# Design review: a helical minibinder against a beta/gamma crystallin

The target is a beta/gamma crystallin from Actinomycetes, and the sequence shown may be one domain of it. This protein family is best known for the crystallins of the vertebrate eye lens.

Target sequence: MRRTATALGCLALATALPVASAAPAQAAQGTLTVGFQRFENPSGCYTASLWPMSVQNDADTRAVVYSGPDCTGEQVGVVEPGESGVFEFGTSVRID

The binder is an 89-residue minibinder made mostly of helices.

Starting binder sequence: SSIIRFLEYYLRNGGADDEVLEAYRFFKAFYAINEELQEEYRRLRRNGGGNGDEADELYRIIQAFQEEFRPEFRRLVRLVRRLRRRLRR

In silico complex, binder last:
Amino acid sequence: MRRTATALGCLALATALPVASAAPAQAAQGTLTVGFQRFENPSGCYTASLWPMSVQNDADTRAVVYSGPDCTGEQVGVVEPGESGVFEFGTSVRID
Amino acid sequence: SSIIRFLEYYLRNGGADDEVLEAYRFFKAFYAINEELQEEYRRLRRNGGGNGDEADELYRIIQAFQEEFRPEFRRLVRLVRRLRRRLRR
Repeated sequence: MRRTATALGCLALATALPVASAAPAQAAQGTLTVGFQRFENPSGCYTASLWPMSVQNDADTRAVVYSGPDCTGEQVGVVEPGESGVFEFGTSVRID
Repeated sequence: SSIIRFLEYYLRNGGADDEVLEAYRFFKAFYAINEELQEEYRRLRRNGGGNGDEADELYRIIQAFQEEFRPEFRRLVRLVRRLRRRLRR
């Protein structure tokens, strides 16, 4: 059983308006990789399926790592755009 | 592993008690197994060639291994976080 975020559905919605709306202002642009899962144009919270949580932030906004699932608990780390990290105390990551 | 390095530092600097040593032994064993399993999974994913079912099965094995030790892992992670906060003061 995989706890992949439902962000894939969100990505589909983001592509529904490809034209005049020059900018979806709703999501980070780029790719967030959490463990072995890739999320294009990520938005919201992603809970890791395996530990320790690895985060690679190839998007344009910072990602914030939390100690609990679903971005609960305390903040335990930050991954700036273009950076990556392994978070032994992290369970989820938020990027907006 | 930053947890293992921290616990080694803590034990060297006079912080040794049974609970800290228990945590150290747990994380050493846990990460040794976990890292080997996940590296094998990465290898199977990179090397394709009919490894799809094998990789999926290994992924499930890793999940089961981690779930078996989730309560102990979470308990000992909380201990480590408390110790880290105390030393920063």

The site is mostly loop. On the target, F36, L50, W51, P52 and F89 offer greasy or aromatic surface, while E74 and E88 add negative charge. Nearby lie Q37, A48, S49, S67, P69 and T91. In the starting design, the binder's first residues and helix 1 meet E88 and F89. Helix 2 reaches F36, W51, P52 and E88, and helix 3 runs along L50 and W51 towards E74 and F89.

Every structure and every binding outcome below comes from computation; nothing here has been measured at the bench. Each mutant is compared with the incumbent, the best-ranked design up to that point.

1. The first mutant carries F30→A, in helix 2. It ranks far better than the starting design and becomes the incumbent. F30 makes no steady contact with the target, and neither does A30. The changes are around it: the binder's F27, Y31 and F69 now pack on the target's W51, while Y31 gives up P52 and its hydrogen bond to E88. Possibly the smaller alanine relieves crowding and lets these neighbors settle on the tryptophan.

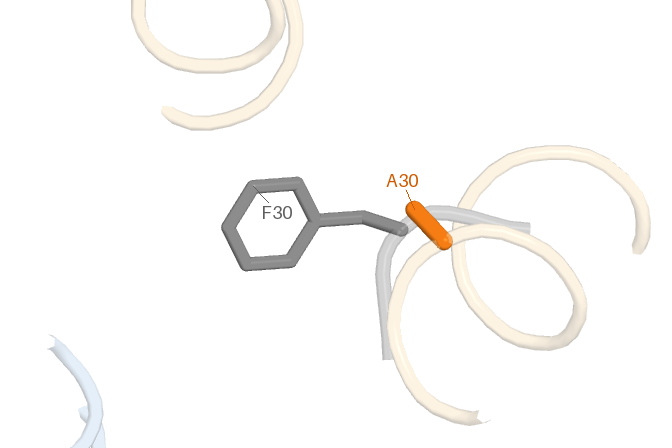
Close-up of F30→A, with the old side chain in gray and the new one in orange; no target residue is close enough to be drawn. Each close-up shows one of several predicted models, with close polar atoms joined by dashes; the text follows the consensus of the predictions, so the two can differ.

2. The next mutation is F73→Y, in helix 3. Predicted affinity falls a long way, and the F30→A design remains the incumbent. The contacts at this position look no poorer: F73 packs on the target's W51, and Y73 does the same while its side chain adds a hydrogen bond to the backbone of E88. Elsewhere, the binder's R45 loses its hold on F36. That loss seems small beside the size of the drop, which the contacts do not really explain.

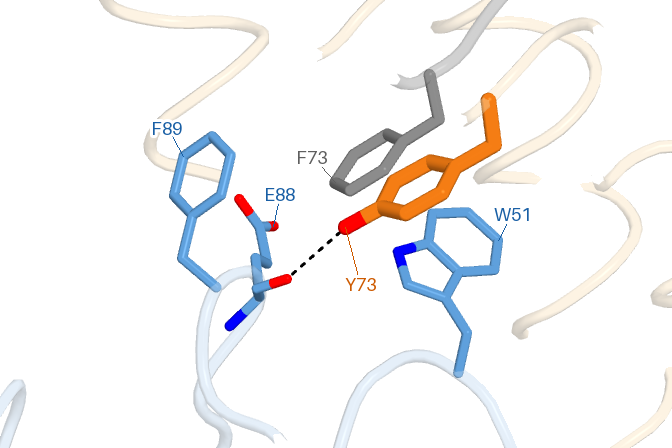
Close-up of F73→Y beside the target's W51, E88 and F89.

3. This mutant has I3→R, in helix 1. It is computed to be strongly unfavorable, and the incumbent stays. I3 packs on the target's E88 and F89, and its backbone hydrogen-bonds to E88. With R3 the model does not settle on a reliable way of docking, so there are no new contacts to read. Arginine could in principle attract E88, but a likely cost is the greasy side chain that sat against F89.

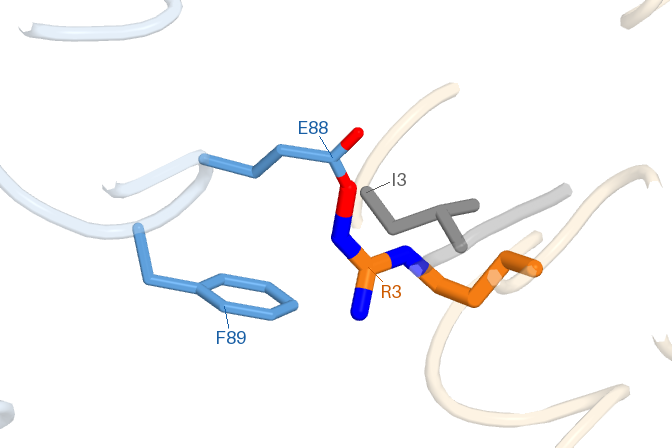
Close-up of I3→R beside the target's E88 and F89.

4. At the same position, I3→K is tried on the same incumbent. This too is predicted to impair binding severely, and it is not carried forward. Again the predicted complex is too uncertain to give contacts for the new residue. Lysine, like arginine, is long and positively charged, so the two results together suggest that a charge at position 3 does not make up for losing a hydrophobic side chain.

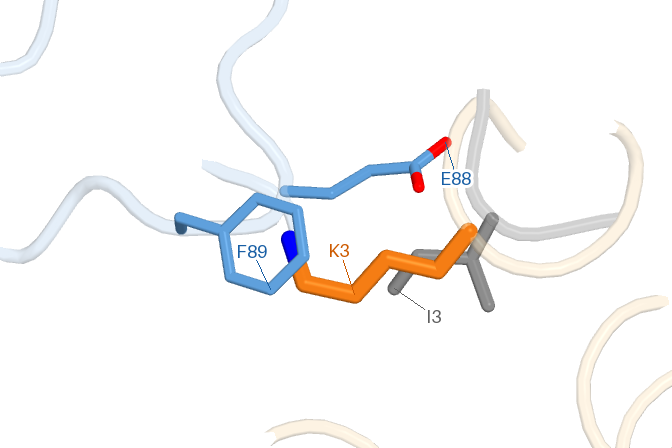
Close-up of I3→K, laid onto the earlier design's pose, beside the target's E88 and F89.

5. Three mutations in helix 3 come together: Q66→N/F69→H/F73→Y. The mutant is predicted to bind more tightly and becomes the incumbent. Q66 packs on the target's L50 and W51 and hydrogen-bonds to the W51 backbone; N66 keeps all of that and adds further hydrogen bonds to W51, one of them from its own backbone. H69 still packs on W51, as F69 did. Y73 packs there too and bonds to the backbone of E88. Since F73→Y fares badly alone, its effect evidently depends on its companions, though which one matters is not separated here.

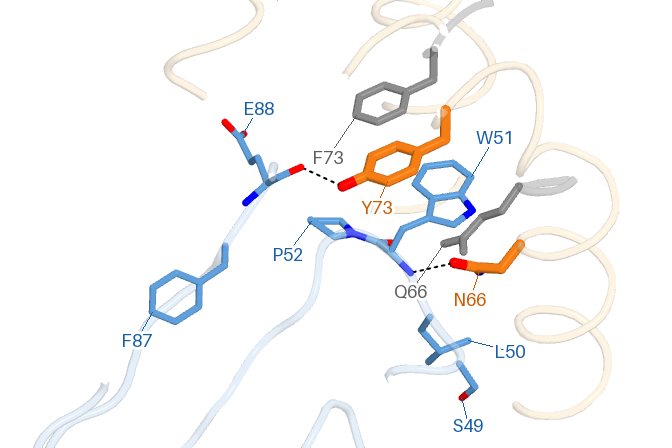
Close-up of Q66→N and F73→Y around the target's L50, W51 and E88.

6. Y73→E follows, made on the new incumbent. It ranks far worse and is dropped. Y73 packs on the target's W51 and hydrogen-bonds to the backbone of E88; for E73 no dependable pose emerges. Glutamate replaces an aromatic ring with a negative charge, close to a target residue that is itself negative, so repulsion may contribute.

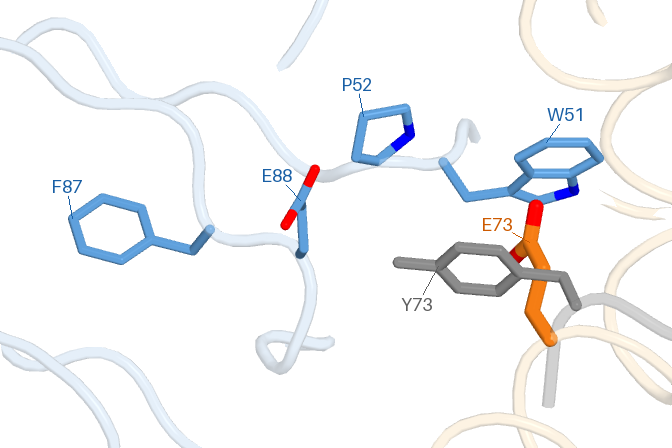
Close-up of Y73→E, laid onto the earlier design's pose, beside the target's W51 and E88.

7. Another triple in helix 3 is N66→I/H69→Y/R84→Y. Predicted affinity falls sharply, and the incumbent holds. Before the change, N66 is hydrogen-bonded to the target's W51 and packed on L50 and W51, H69 packs on W51, and R84 packs on F89. Afterwards the model finds no trustworthy arrangement for any of the three. Isoleucine's side chain cannot form hydrogen bonds, which may hurt at position 66, but the blame cannot be divided among three simultaneous mutations.

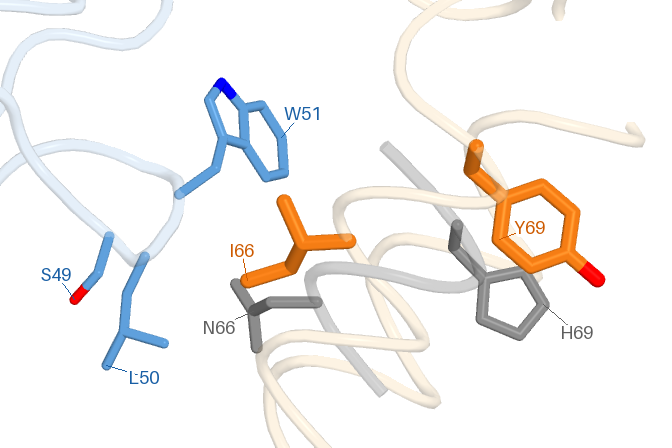
Close-up of N66→I and H69→Y beside the target's S49, L50 and W51.

8. The mutant N34→Q/R74→L/V77→E changes one residue in helix 2 and two in helix 3. It is computed to be highly unfavorable, so nothing is kept. Q34 retains N34's packing on the target's W51 and its hydrogen bond to that residue's backbone, and E77 still packs on F89 as V77 did. The clear local loss is at the binder's position 74, where arginine hydrogen-bonds to the target's T91 and leucine cannot. That may contribute, but the three effects are not isolated.

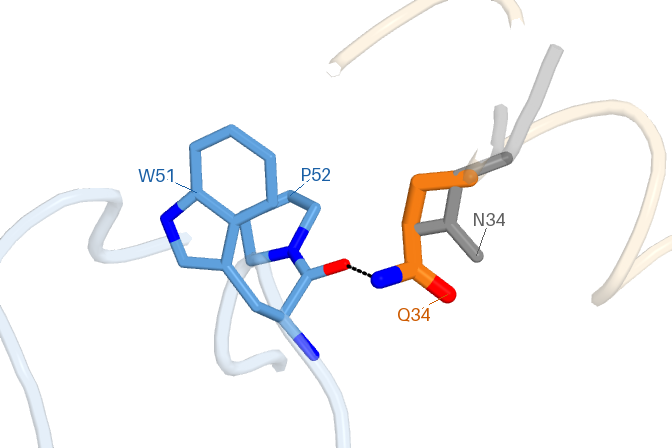
Close-up of N34→Q beside the target's W51 and P52.

9. F26→Y/V77→F/R85→F puts one new aromatic residue in helix 2 and two in helix 3. This mutant ranks far worse, and the incumbent is unchanged. F77 gains ground, packing on the target's V76 as well as on F89, which V77 already touched. Y26, however, loses F26's packing on W51, and F85 has no steady contact where R85 only brushed E74. More aromatic surface evidently does not guarantee a better prediction, though the contacts do not show which mutation does the harm.

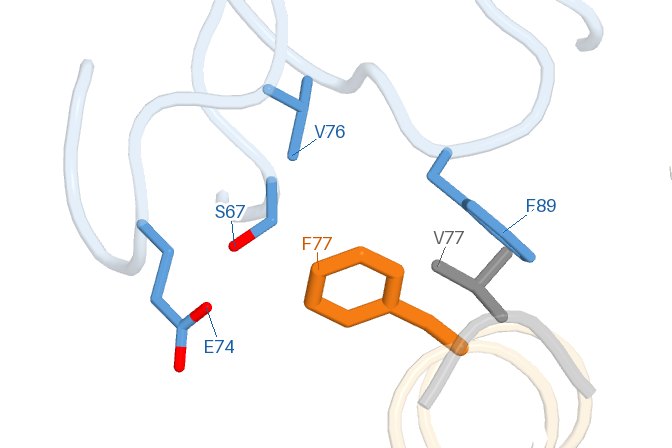
Close-up of V77→F, with the old binder laid onto the new pose, beside the target's E74, V76 and F89.

10. Helix 3 is altered again with Q63→K/H69→F/Y73→F. The mutant is predicted to bind more weakly, and the incumbent stays. K63 sits at the edge of the target's L50 much as Q63 did, and F69 packs on W51 as H69 did. F73 also keeps its W51 packing but, lacking a hydroxyl, gives up the hydrogen bond to the backbone of E88. That missing bond is a plausible part of the loss, with the caveat that three residues changed.

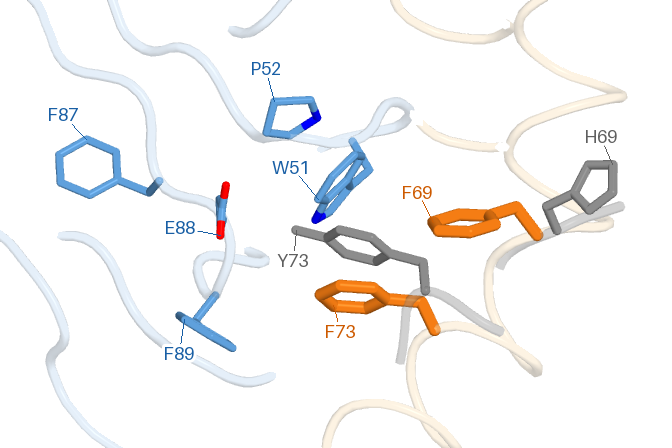
Close-up of H69→F and Y73→F around the target's W51 and E88.

11. Next is a single mutation, R81→P, towards the end of helix 3. Its predicted binding is worse, and R81 is retained. R81 forms a salt bridge with the target's E74 and packs on F89; P81 has no steady contact with either. The binder's S2 also loses a hydrogen bond to E88. Proline usually fits poorly inside a helix, so local disruption may add to the lost contacts.

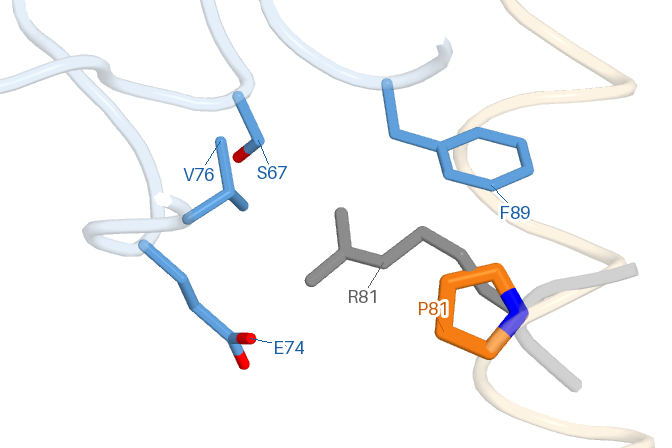
Close-up of R81→P beside the target's E74 and F89.

12. Y31→M, in helix 2, is tested alone. It ranks worse, leaving the incumbent in place. Both side chains pack on the target's W51 and P52, so the local contacts are the same on paper. Around them, the binder's F65 gains W51 and F26 loses it. Perhaps methionine, with no aromatic ring, is a poorer partner for the tryptophan, but the contact pattern alone does not settle it.

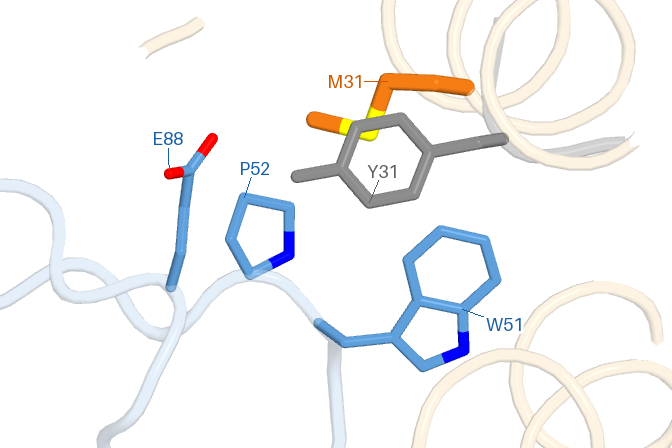
Close-up of Y31→M beside the target's W51, P52 and E88.

13. Y73→F now appears as a single mutation. It is computed to be far less favorable, and Y73 stays. F73 still packs on the target's W51, but the hydrogen bond to the backbone of E88 is gone. N66 also loses its backbone hydrogen bond to W51, and N34 its packing there. With only the hydroxyl removed, the result suggests that this polar group matters in the present sequence, even though phenylalanine ranked far above tyrosine here before positions 66 and 69 changed.

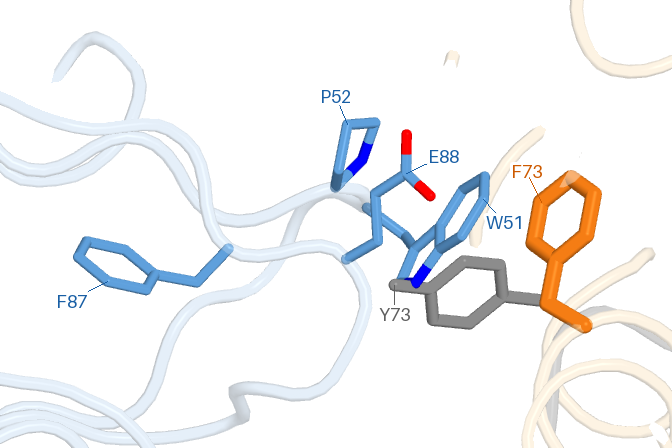
Close-up of Y73→F beside the target's W51 and E88.

14. The combination I3→A/R45→E/F65→I touches all three helices. Predicted affinity drops heavily, and the mutant is set aside. A3 still reaches the target's E88 and F89, and its backbone hydrogen-bonds to E88. Positions 45 and 65 have no steady target contact before or after. Alanine offers less hydrophobic surface than isoleucine, which may weaken the packing on F89, but the other two mutations could also contribute.

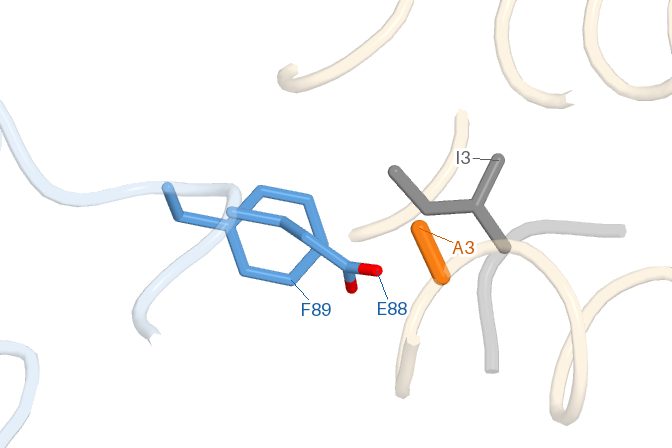
Close-up of I3→A beside the target's E88 and F89.

15. Position 73 is changed once more, with Y73→I. The mutant ranks far worse, and tyrosine is kept. I73 packs on the target's W51 but cannot make the side-chain hydrogen bond to the backbone of E88. The binder's Q38 also loses its hydrogen bond to the W51 backbone. As with phenylalanine, a greasy side chain that still touches W51 appears not to be enough.

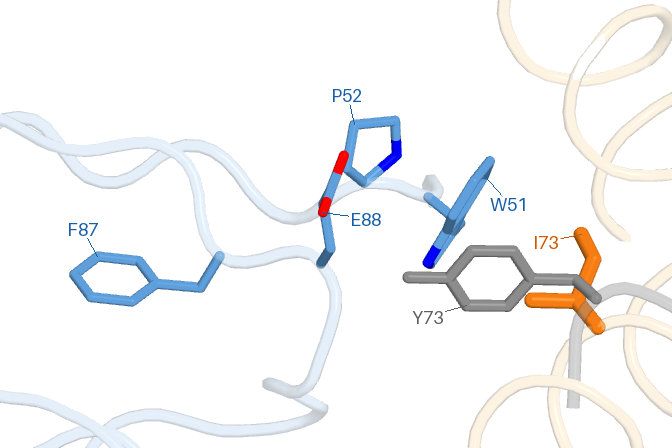
Close-up of Y73→I beside the target's W51 and E88.

16. Q38→I/R45→E/R81→M is made in helices 2 and 3. Its predicted binding is about level with the incumbent, which therefore stays. I38 keeps Q38's packing on the target's F36 but loses the hydrogen bond to the backbone of W51. M81 keeps R81's packing on F89 but loses the salt bridge with E74. Position 45 makes no steady contact either way. The retained hydrophobic packing may offset the lost polar contacts, at least in this combination.

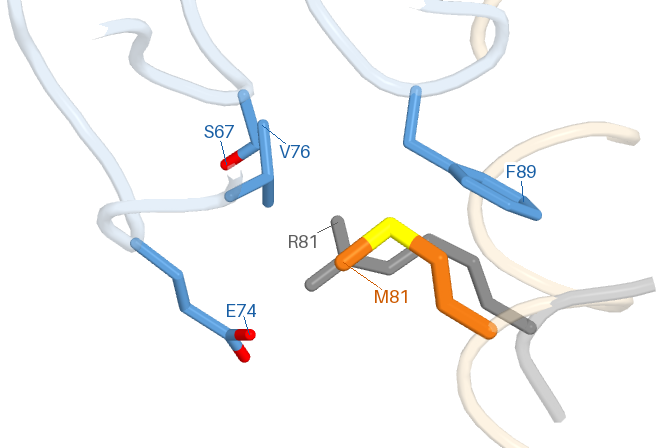
Close-up of R81→M beside the target's E74 and F89.

17. Q38→V is tried by itself. It is predicted to impair binding badly, and Q38 remains. Q38 packs on the target's F36 and hydrogen-bonds to the backbone of W51; with V38, the model commits to no clear pose. Losing the hydrogen bond is not a sufficient explanation, because I38 lost it too in a mutant that held level. The contacts leave this difference unexplained.

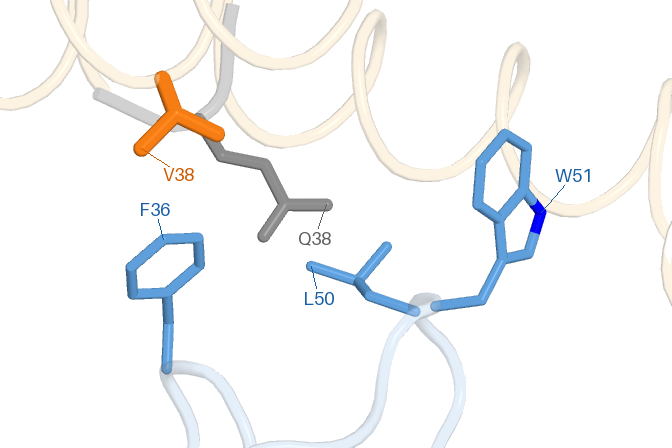
Close-up of Q38→V, laid onto the earlier design's pose, beside the target's F36, L50 and W51.

18. I62→L, in helix 3, swaps one hydrophobic residue for another of the same size. It ranks better and replaces the incumbent. I62 packs on the target's L50; L62 packs on both L50 and F36. Y31 regains contact with E88 and A30 now touches W51, while F26 and N34 lose their packing on W51 and Q38 its hydrogen bond there. The differently branched side chain may simply suit this greasy patch better.

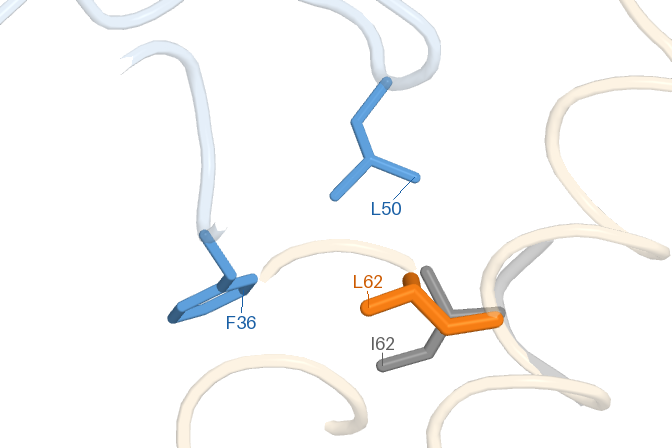
Close-up of I62→L beside the target's F36 and L50.

The best design overall is this last one, carrying F30→A/I62→L/Q66→N/F69→H/F73→Y. It is predicted to bind far more tightly than the starting design.

Final binder sequence: SSIIRFLEYYLRNGGADDEVLEAYRFFKAAYAINEELQEEYRRLRRNGGGNGDEADELYRILQAFNEEHRPEYRRLVRLVRRLRRRLRR

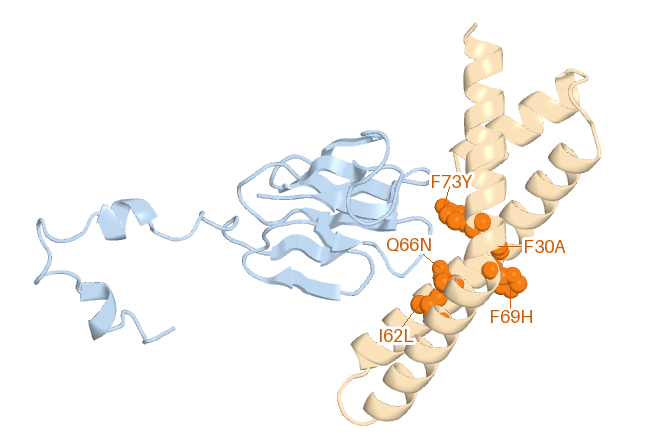
The whole final complex, with the target in pale blue, the binder in pale orange and the side chains that differ from the start as orange spheres.

**What this target wants from a binder**

The predictions favor a binder that surrounds the target's W51 with packing and hydrogen bonds, and holds F36 and L50 on one side and E88 and F89 on the other. Helix 3 carries much of this. At position 73, tyrosine is favored once N66 and H69 are present: phenylalanine, isoleucine and glutamate all rank far worse there, yet tyrosine itself does poorly in the earlier background. Asparagine at 66 and histidine at 69 belong to the same successful group, so their separate merits remain open. At 62, leucine is preferred to isoleucine.

In helix 2, alanine at 30 is strongly favored over phenylalanine, although neither touched the target when they were compared. Tyrosine at 31 is preferred to methionine. Glutamine at 38 is the safe choice, since valine fares badly, while isoleucine is tolerated in one combination. In helix 1, position 3 favors isoleucine against E88 and F89.

What the predictions advise against is positive charge at position 3, negative charge at 73 and proline at 81. Arginine at 81 can pair with E74, but methionine holds level in a combination, so the salt bridge may not be essential. Positions 34, 74, 77 and 84 were changed only in groups and deserve single mutations before anyone draws firm rules. The broader lesson is that keeping a contact does not ensure a good ranking, and that a mutation's predicted value can reverse when its neighbors change.